# Designing a nanobody against an EthD family reductase

The target is an EthD family reductase from Sphingomonadales, possibly a single domain of it: MPAHLLVRSIVPDVQHRAAFDRWYGEDHMAEAIRVFSPSRCWRSWSEIDASVHYAFYEFDTVEALKAMTSTEAFAEMIADFTRTWDGKVTRERDFIQSVQLVEARPAPLD

The starting nanobody, numbered sequentially along its chain, is: QVQLQESGGGLVQAGGSLRLSCAASGSTGRIKFMDWDRQAPGKQRELVATISSKGRTFYADSVKGRFTISRDNAKNTVYLQMNSLKPEDTAVYYCNAFVLNESHSFRDYWGQGTQVTVSS

In silico complex, binder last:
């Protein structure tokens, strides 16, 4: 079962959200793909709280995720985020081990 | 849509230096990263160095302190300065461009590679 780095970012000021969205999608995600080497990743804005952005980075195992988070490259990306958004965005991280996946819809018959 | 041309490879004695170049042409305006990878015979391709469009650099541990990646934005060209070369650095060196497309996805473009041979 895969593991995920979950990053929850809070962008309280509506005037910063468009810039954060663009920066994340065009710059930060590209760097994360190159530095973290996730198997896949995605990001979302919360529909319940418009200030909240989620990013998910998938790894084959929790061991691979923990190894990635111990790298200098990861530390540099954390520092770059902080320099870019200090005072404007707060964030929380979680390391998530998947324990169950169920496909609720049948696979395509082709 | 992006073409990459490597140059600067060759034969050099251990302890010597080489400078590789990678010129990008075509639709270069949304390149986010340019990388140097290498592949030795019988080995898997490995990342050597990367540079972002904002100038952030990352290096493999095996080359830190010896290799320097840099770019010339006016020429759309990325360089790899390789100093203190070792026989273990012998490989085909490939340039890569990681490009943001208009649908907010990313695509890799690769060069044909340039041979670097380090003799003892």
């Amino acid at each position: 079962m895969p593991a995920h780095l979950l990053v929850r970012s809070i962008v309280p000021d509506v005037q910063h959200r468009a810039a954060f969205d663009r920066w994340y999608g065009e710059d930060h995600m590209a760097e994360a793909i190159r530095v973290f080497s996730p198997s896949r990743c995605w990001r979302s804005w919360s529909e319940i709280d418009a200030s909240v952005h989620y990013a998910f980075y998938e790894f084959d195992t929790v061991e691979a995720l923990k190894a990635m988070t111990s790298t200098e490259a990861f530390a540099e990306m954390i520092a770059d985020f902080t320099r870019t958004w200090d005072g404007k965005v707060t964030r929380e991280r979680d390391f998530i081990q998947s324990v169950q996946l169920v496909e609720a819809r049948p696979a395509p018959l082709d | 849509q992006v073409q990459l041309q490597e140059s600067g490879g060759g034969l050099v004695q251990a302890g010597g230096s080489l400078r590789l170049s990678c010129a990008a042409s075509g639709s270069t305006g949304r390149i986010k990263f340019m990388d140097w990878d290498r592949q030795a015979p019988g080995k898997q391709r490995e990342l050597v160095a990367t540079i972002s469009s904002k100038g952030r650099t990352f290096y493999a541990d095996s080359v830190k302190g010896r290799f320097t990646i840099s770019r010339d934005n006016a020429k759309n060209t990325v360089y790899l300065q390789m100093n203190s070369l070792k026989p273990e650095d012998t490989a085909v060196y490939y340039c890569n461009a990681f490009v943001l497309n208009e649908s907010h996805s990313f695509r890799d473009y690769w060069g044909q590679g340039t041979q670097v041979t380090v003799s003892s």

All structures and binding changes here are computational predictions, not experimental observations.

## 1. R56->L

The binder's R56, in CDR2, packs against and forms salt bridges with target E31 and D80, but lies near the target's like-charged R83. What does R56->L do?

The change is predicted to be harmless, with no real gain, so the parent sequence (the best design so far) stands. Leucine rests against target E76, while binder K54 picks up salt bridges to E31 and D80, probably compensating for the lost arginine.

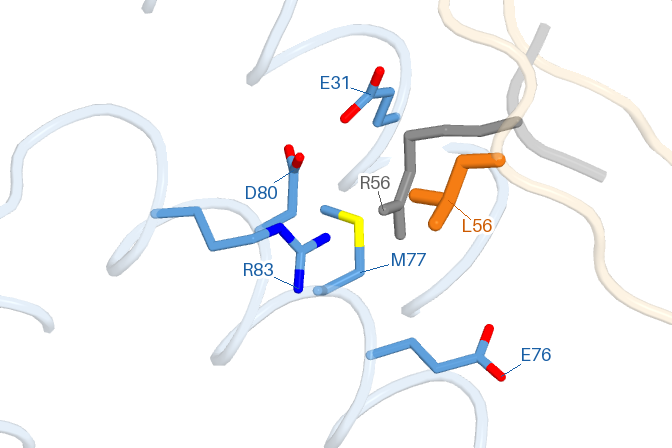
R56->L near target E31, E76, D80 and R83, with the old side chain in gray, the new one in orange and target residues in blue. Dashes in these pictures mark polar contacts in a single prediction; the text counts only contacts that most of the models share.

## 2. R56->N

How does R56->N fare, putting a small polar side chain in place of the arginine that pairs with target E31 and D80?

This variant scores below the parent sequence and is dropped. It cannot be placed reliably on the target, so its contacts are unknown. Asparagine may fall short because it offers neither arginine's charge nor leucine's nonpolar surface.

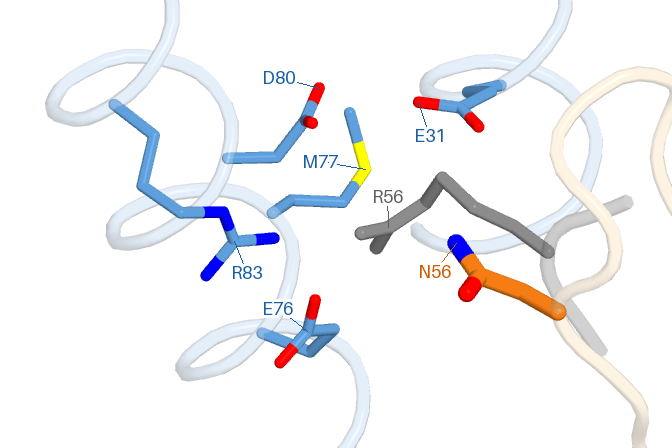
R56->N with target E31, E76, D80 and R83.

## 3. F98->V

In the binder's CDR3, F98 lies against target A30, I33 and R34. What follows from F98->V?

Weaker binding is predicted, and phenylalanine stays. The variant has no dependable binding pose. Valine is also hydrophobic, but is probably too short to cover this stretch of helix.

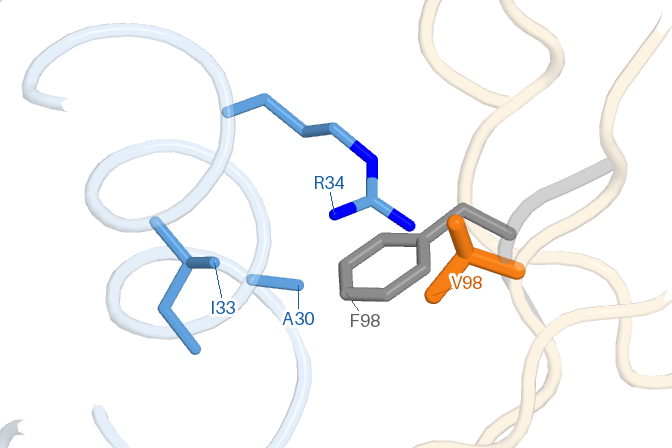
F98->V with target A30, I33 and R34.

## 4. F33->V

The binder's F33, in CDR1, contacts target A30, E31 and R34. What is the effect of F33->V?

The variant is predicted to bind far more tightly and becomes the parent sequence. Valine still touches A30 and R34. Binder D35 and T50 now pack against R34, and binder S52 hydrogen-bonds to E31, although binder R56 stops packing on E31. The smaller side chain seems to let its neighbors settle against the helix.

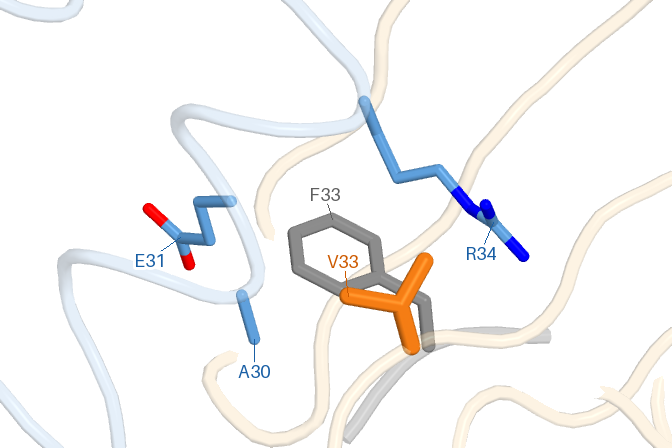
F33->V with target A30, E31 and R34.

## 5. T50->K

The binder's T50, in CDR2, now sits against target R34. How does T50->K compare?

It scores far below the parent sequence and is discarded. Lysine only grazes target V35, and binder D35 loses its packing on R34, though binder V33 gains contact with target E31. A long, positive side chain probably fits poorly beside the target's arginine.

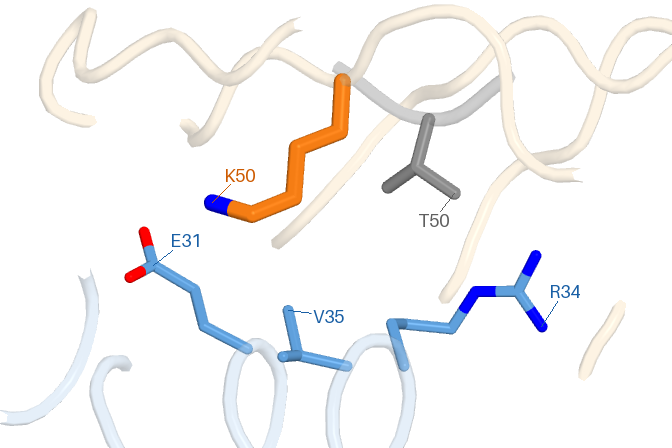
T50->K with target E31, R34 and V35.

## 6. S52->Y

In CDR2, binder S52 touches target E31 and hydrogen-bonds to it. What happens with S52->Y?

The change is predicted to be harmful, so serine is retained. Tyrosine packs on E31 without the hydrogen bond, and binder D35 and T50 no longer pack on target R34. Binder R56 moves clear of target R83, but the bulky ring likely disrupts a close fit that matters more.

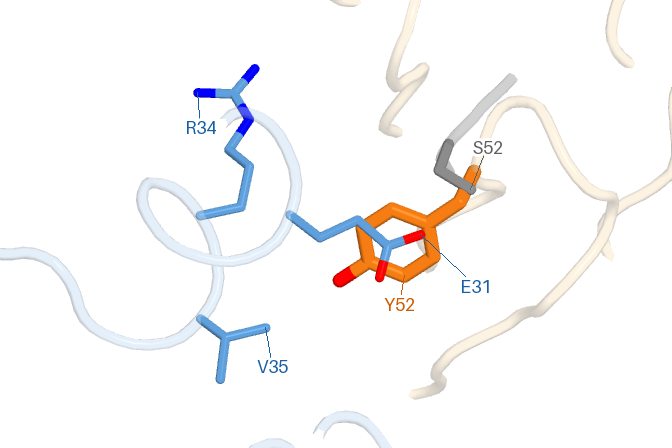
S52->Y with target E31, R34 and V35.

## 7. F58->G

The binder's F58, also in CDR2, covers target V35 and A73. What comes of removing its side chain with F58->G?

This variant is predicted to bind more weakly and is set aside. Glycine makes no lasting contact, and packing is also lost between binder T50 and target R34 and between binder F106 and target I33. The ring appears to cover a nonpolar patch and steady the wider interface.

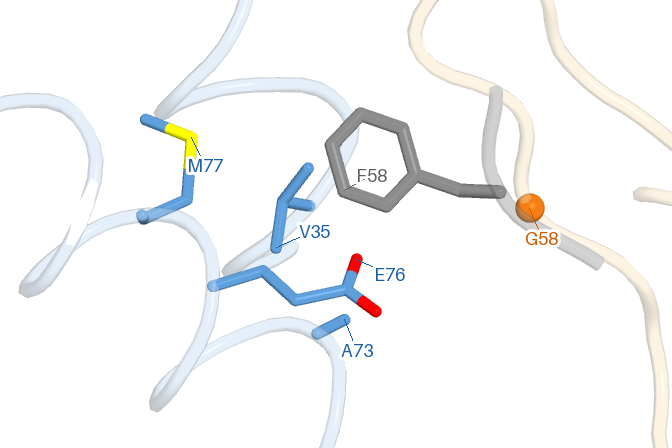
F58->G with target V35, A73, E76 and M77.

## 8. K54->R

Binder K54, in CDR2, lies against target D27 and forms a salt bridge with it. Does K54->R, which preserves the charge, make a difference?

Tighter binding is predicted, and this variant becomes the parent sequence. Arginine still touches D27, but its salt bridges go to target E31 and D80. Binder K32 gains a salt bridge to target E26 while leaving A30, and binder F58 shifts from target A73 to M77. Arginine's longer reach and broad charged tip probably suit the span between these acidic residues.

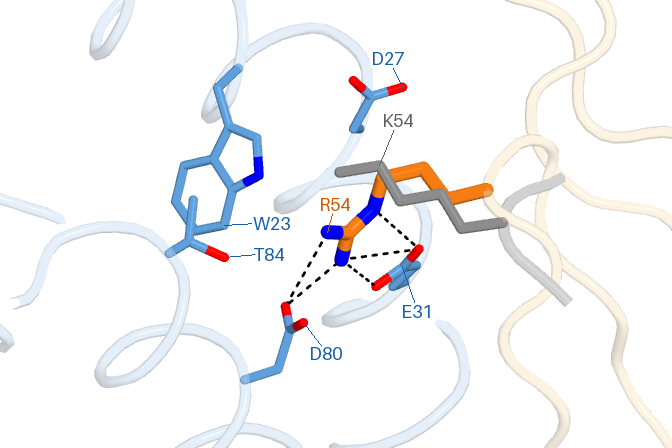
K54->R with target W23, D27, E31 and D80.

## 9. R54->A

The binder's new R54 packs on target D27 and pairs with E31 and D80. What does R54->A do?

The variant scores far below the parent sequence, which keeps its arginine. Alanine has no stable contact with the target. Binder R56 also loses a salt bridge to target E76, and binder T50 leaves target R34. Reach and positive charge, both removed here, likely anchor this loop.

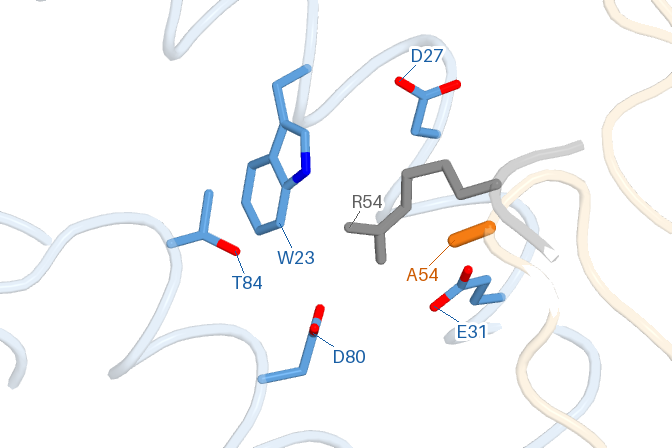
R54->A with target D27, E31 and D80.

## 10. R54->T

What about R54->T, which offers a hydroxyl group in place of the binder's salt bridges to target E31 and D80?

Much weaker binding is predicted, and the change is not kept. Threonine merely brushes E31, and binder R56 again loses its salt bridge to target E76. New packing of binder V33 on E31 and binder K64 on target E72 does not compensate. A short, neutral side chain apparently cannot serve this acidic cluster, even if polar.

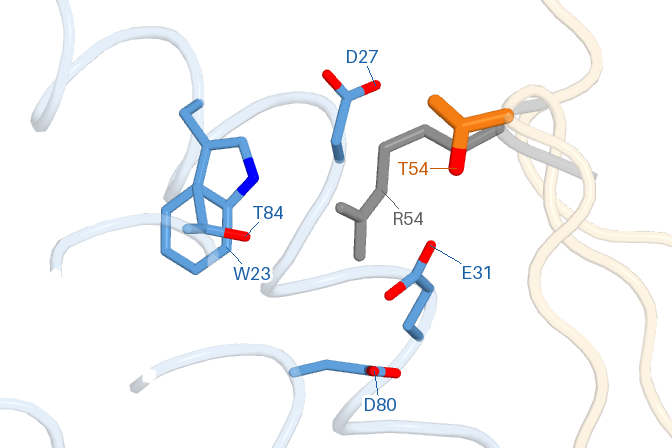
R54->T with target D27, E31 and D80.

## 11. F106->S

In CDR3, binder F106 rests on target M29 and A30. How does F106->S turn out?

It is predicted to be very harmful and is dropped. No trustworthy pose emerges, but a small polar residue would presumably leave this hydrophobic surface uncovered.

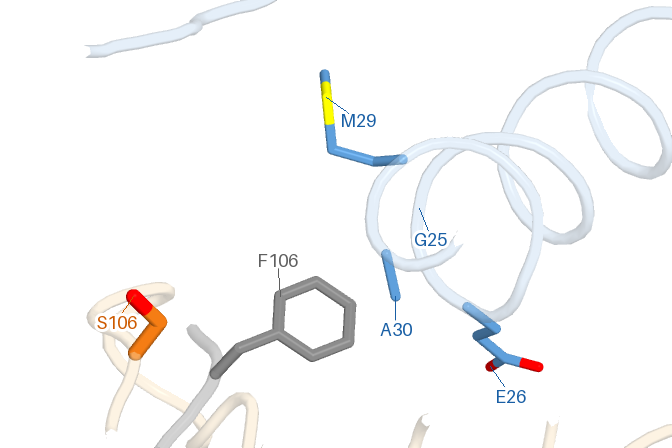
F106->S with target E26, M29 and A30.

## 12. F106->W

What if F106->W instead gives the binder a larger aromatic side chain where it meets target M29 and A30?

This variant also scores far below the parent sequence, so F106 remains. Its placement is too uncertain for contacts to explain the result. Tryptophan may be too large or differently shaped for a space that phenylalanine fits.

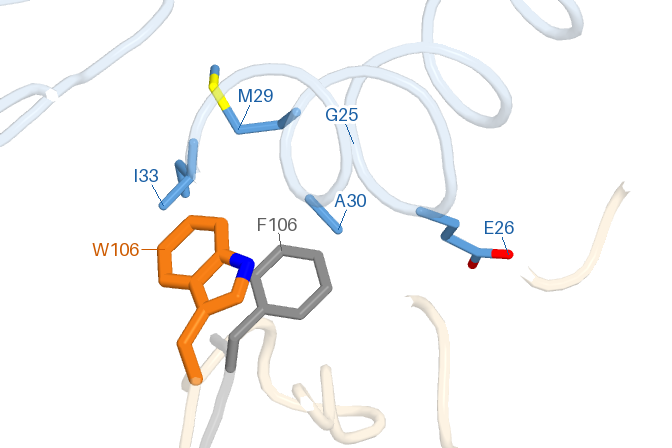
F106->W with target M29, A30 and I33.

## 13. L100->I

Binder L100, in CDR3, leans on target E26. What does moving the side chain's branch with L100->I do?

Predicted binding is essentially unchanged, and leucine stays. Isoleucine makes the same contact, suggesting that this spot is insensitive to the exact branching.

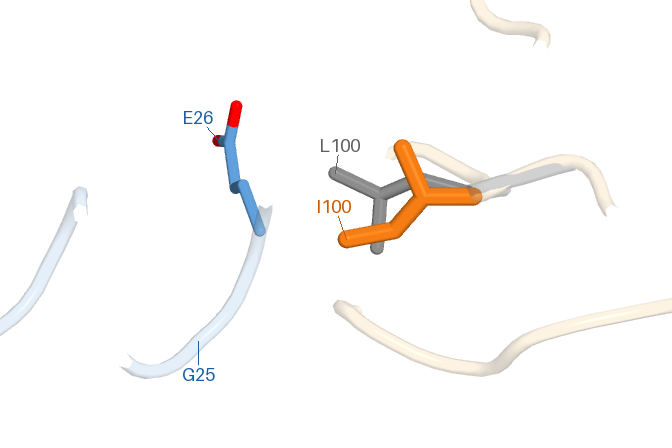
L100->I with target G25 and E26.

## 14. R56->L

With V33 and R54 now in the binder, its R56 packs on target E31 and D80, forms salt bridges with those residues and E76, and remains near target R83. What does R56->L do in this setting?

The change is predicted to be helpful and is carried into the parent sequence. Leucine packs on D80. Binder R54 gains contact with target W23, V33 with target E31, and K32 with target A30, while K32's salt bridge to target E26 and T50's packing on target R34 disappear.

With R54 already serving E31 and D80, another arginine may be redundant, and leucine avoids repulsion from R83 while still packing. The same change was neutral earlier, so context matters, although either intervening change could be responsible.

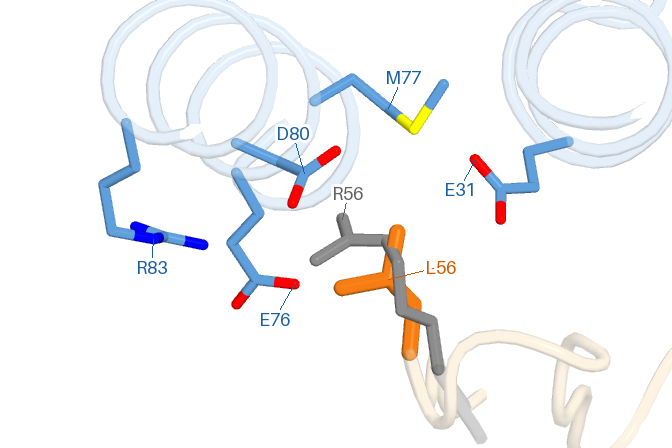
R56->L with target E31, E76, D80 and R83.

## 15. S103->G

The binder's S103, in CDR3, has no consistent contact with the target. Does S103->G matter?

The variant scores about level with the parent sequence and is not adopted. Glycine makes no regular contact either, so the position probably contributes little to the interface.

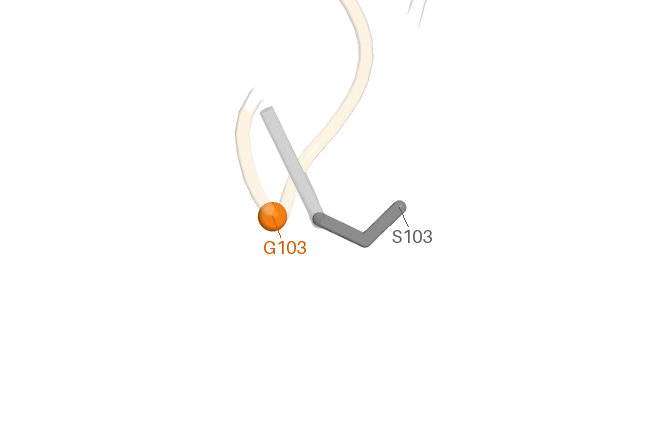
S103->G, with no target residue close enough to be drawn.

## 16. H104->F

Next along CDR3, binder H104 only skims target E26. What is the result of H104->F?

It is predicted to be harmless but no real help, so histidine is kept. Phenylalanine packs against target G25, a contact that may be too peripheral to add much.

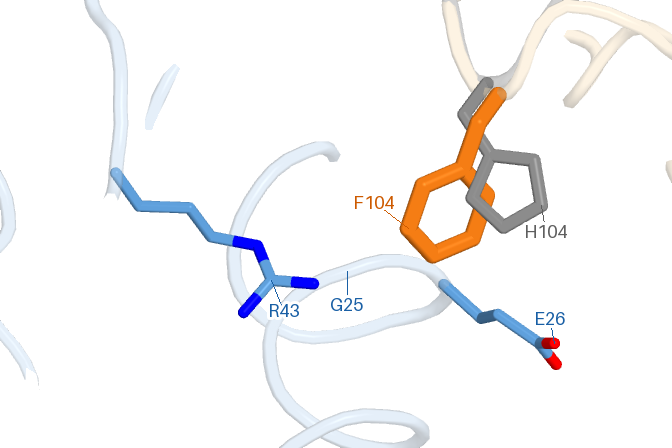
H104->F with target G25, E26 and R43.

## 17. F106->T

Binder F106 now touches target I33 as well as M29 and A30. How does the small, branched side chain of F106->T fare?

The variant is predicted to bind far more weakly and is discarded. Threonine hardly reaches I33. Binder K32 trades its salt bridge with target D27 for a hydrogen bond to the backbone of target E26. Binder V33 and R54 lose their packing on target E31 and W23, respectively, and binder D61 approaches the like-charged target E72. Without a well-fitting ring here, the whole interface seems to shift.

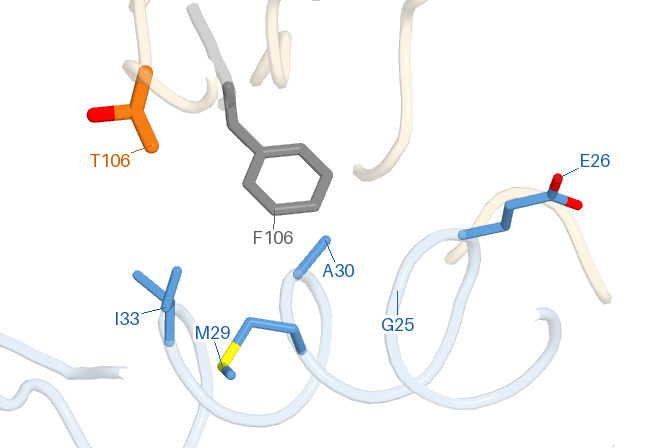
F106->T with target M29, A30 and I33.

## 18. F98->E

Binder F98 still packs on target A30, I33 and R34. What happens when F98->E places a negative charge there?

The variant scores far below the parent sequence and is not kept. It yields no reliable pose. Glutamate could in principle pair with R34, but losing the ring and putting a charge against A30 and I33 probably costs much more.

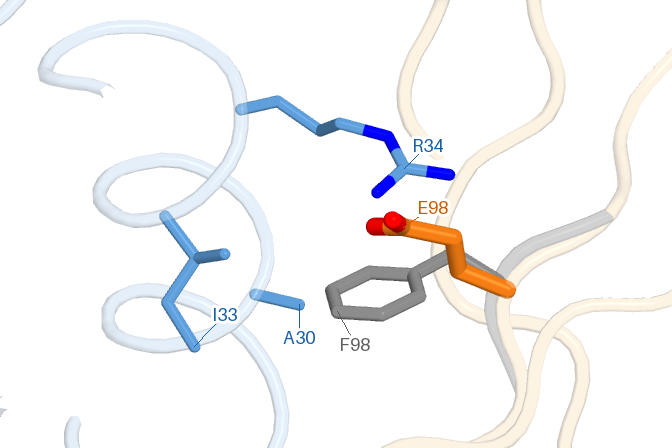
F98->E, laid onto the parent sequence's pose, with target A30, I33 and R34.

## What the predictions favor

The best design carries F33->V + K54->R + R56->L, has a confidently modelled interface, and is predicted to bind far more tightly than the starting nanobody.

Its sequence is: QVQLQESGGGLVQAGGSLRLSCAASGSTGRIKVMDWDRQAPGKQRELVATISSRGLTFYADSVKGRFTISRDNAKNTVYLQMNSLKPEDTAVYYCNAFVLNESHSFRDYWGQGTQVTVSS

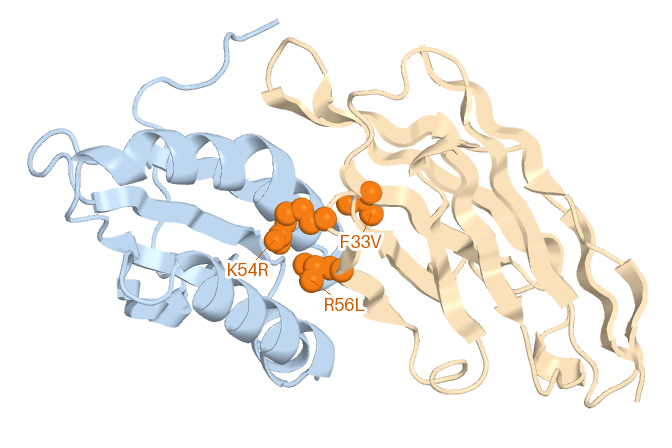
The final complex, with the target in pale blue, the binder in pale orange and the side chains that differ from the start as orange spheres.

On this helical surface, the predictions favor phenylalanine at binder positions 98 and 106, covering target M29, A30, I33 and R34, and at 58, over target V35, A73, E76 and M77. Close to target E31 and R34 they favor compact side chains: valine at binder 33, threonine at 50 and hydrogen-bonding serine at 52.

The acidic target residues E31 and D80 are best served by arginine at binder 54, with leucine alongside at 56. Binder D35, N96 and D108 engage target R34, while binder K32 and K64 pair with target D27 and E72, though these positions were never varied. Binder positions 100, 103 and 104 tolerate the changes tried, without predicted benefit.

The predictions argue against bulk at binder 33 or 52, lysine at 50, short neutral residues at 54, asparagine at 56 and glycine at 58. They also disfavor a smaller or acidic residue at 98, and either a small polar residue or tryptophan at 106.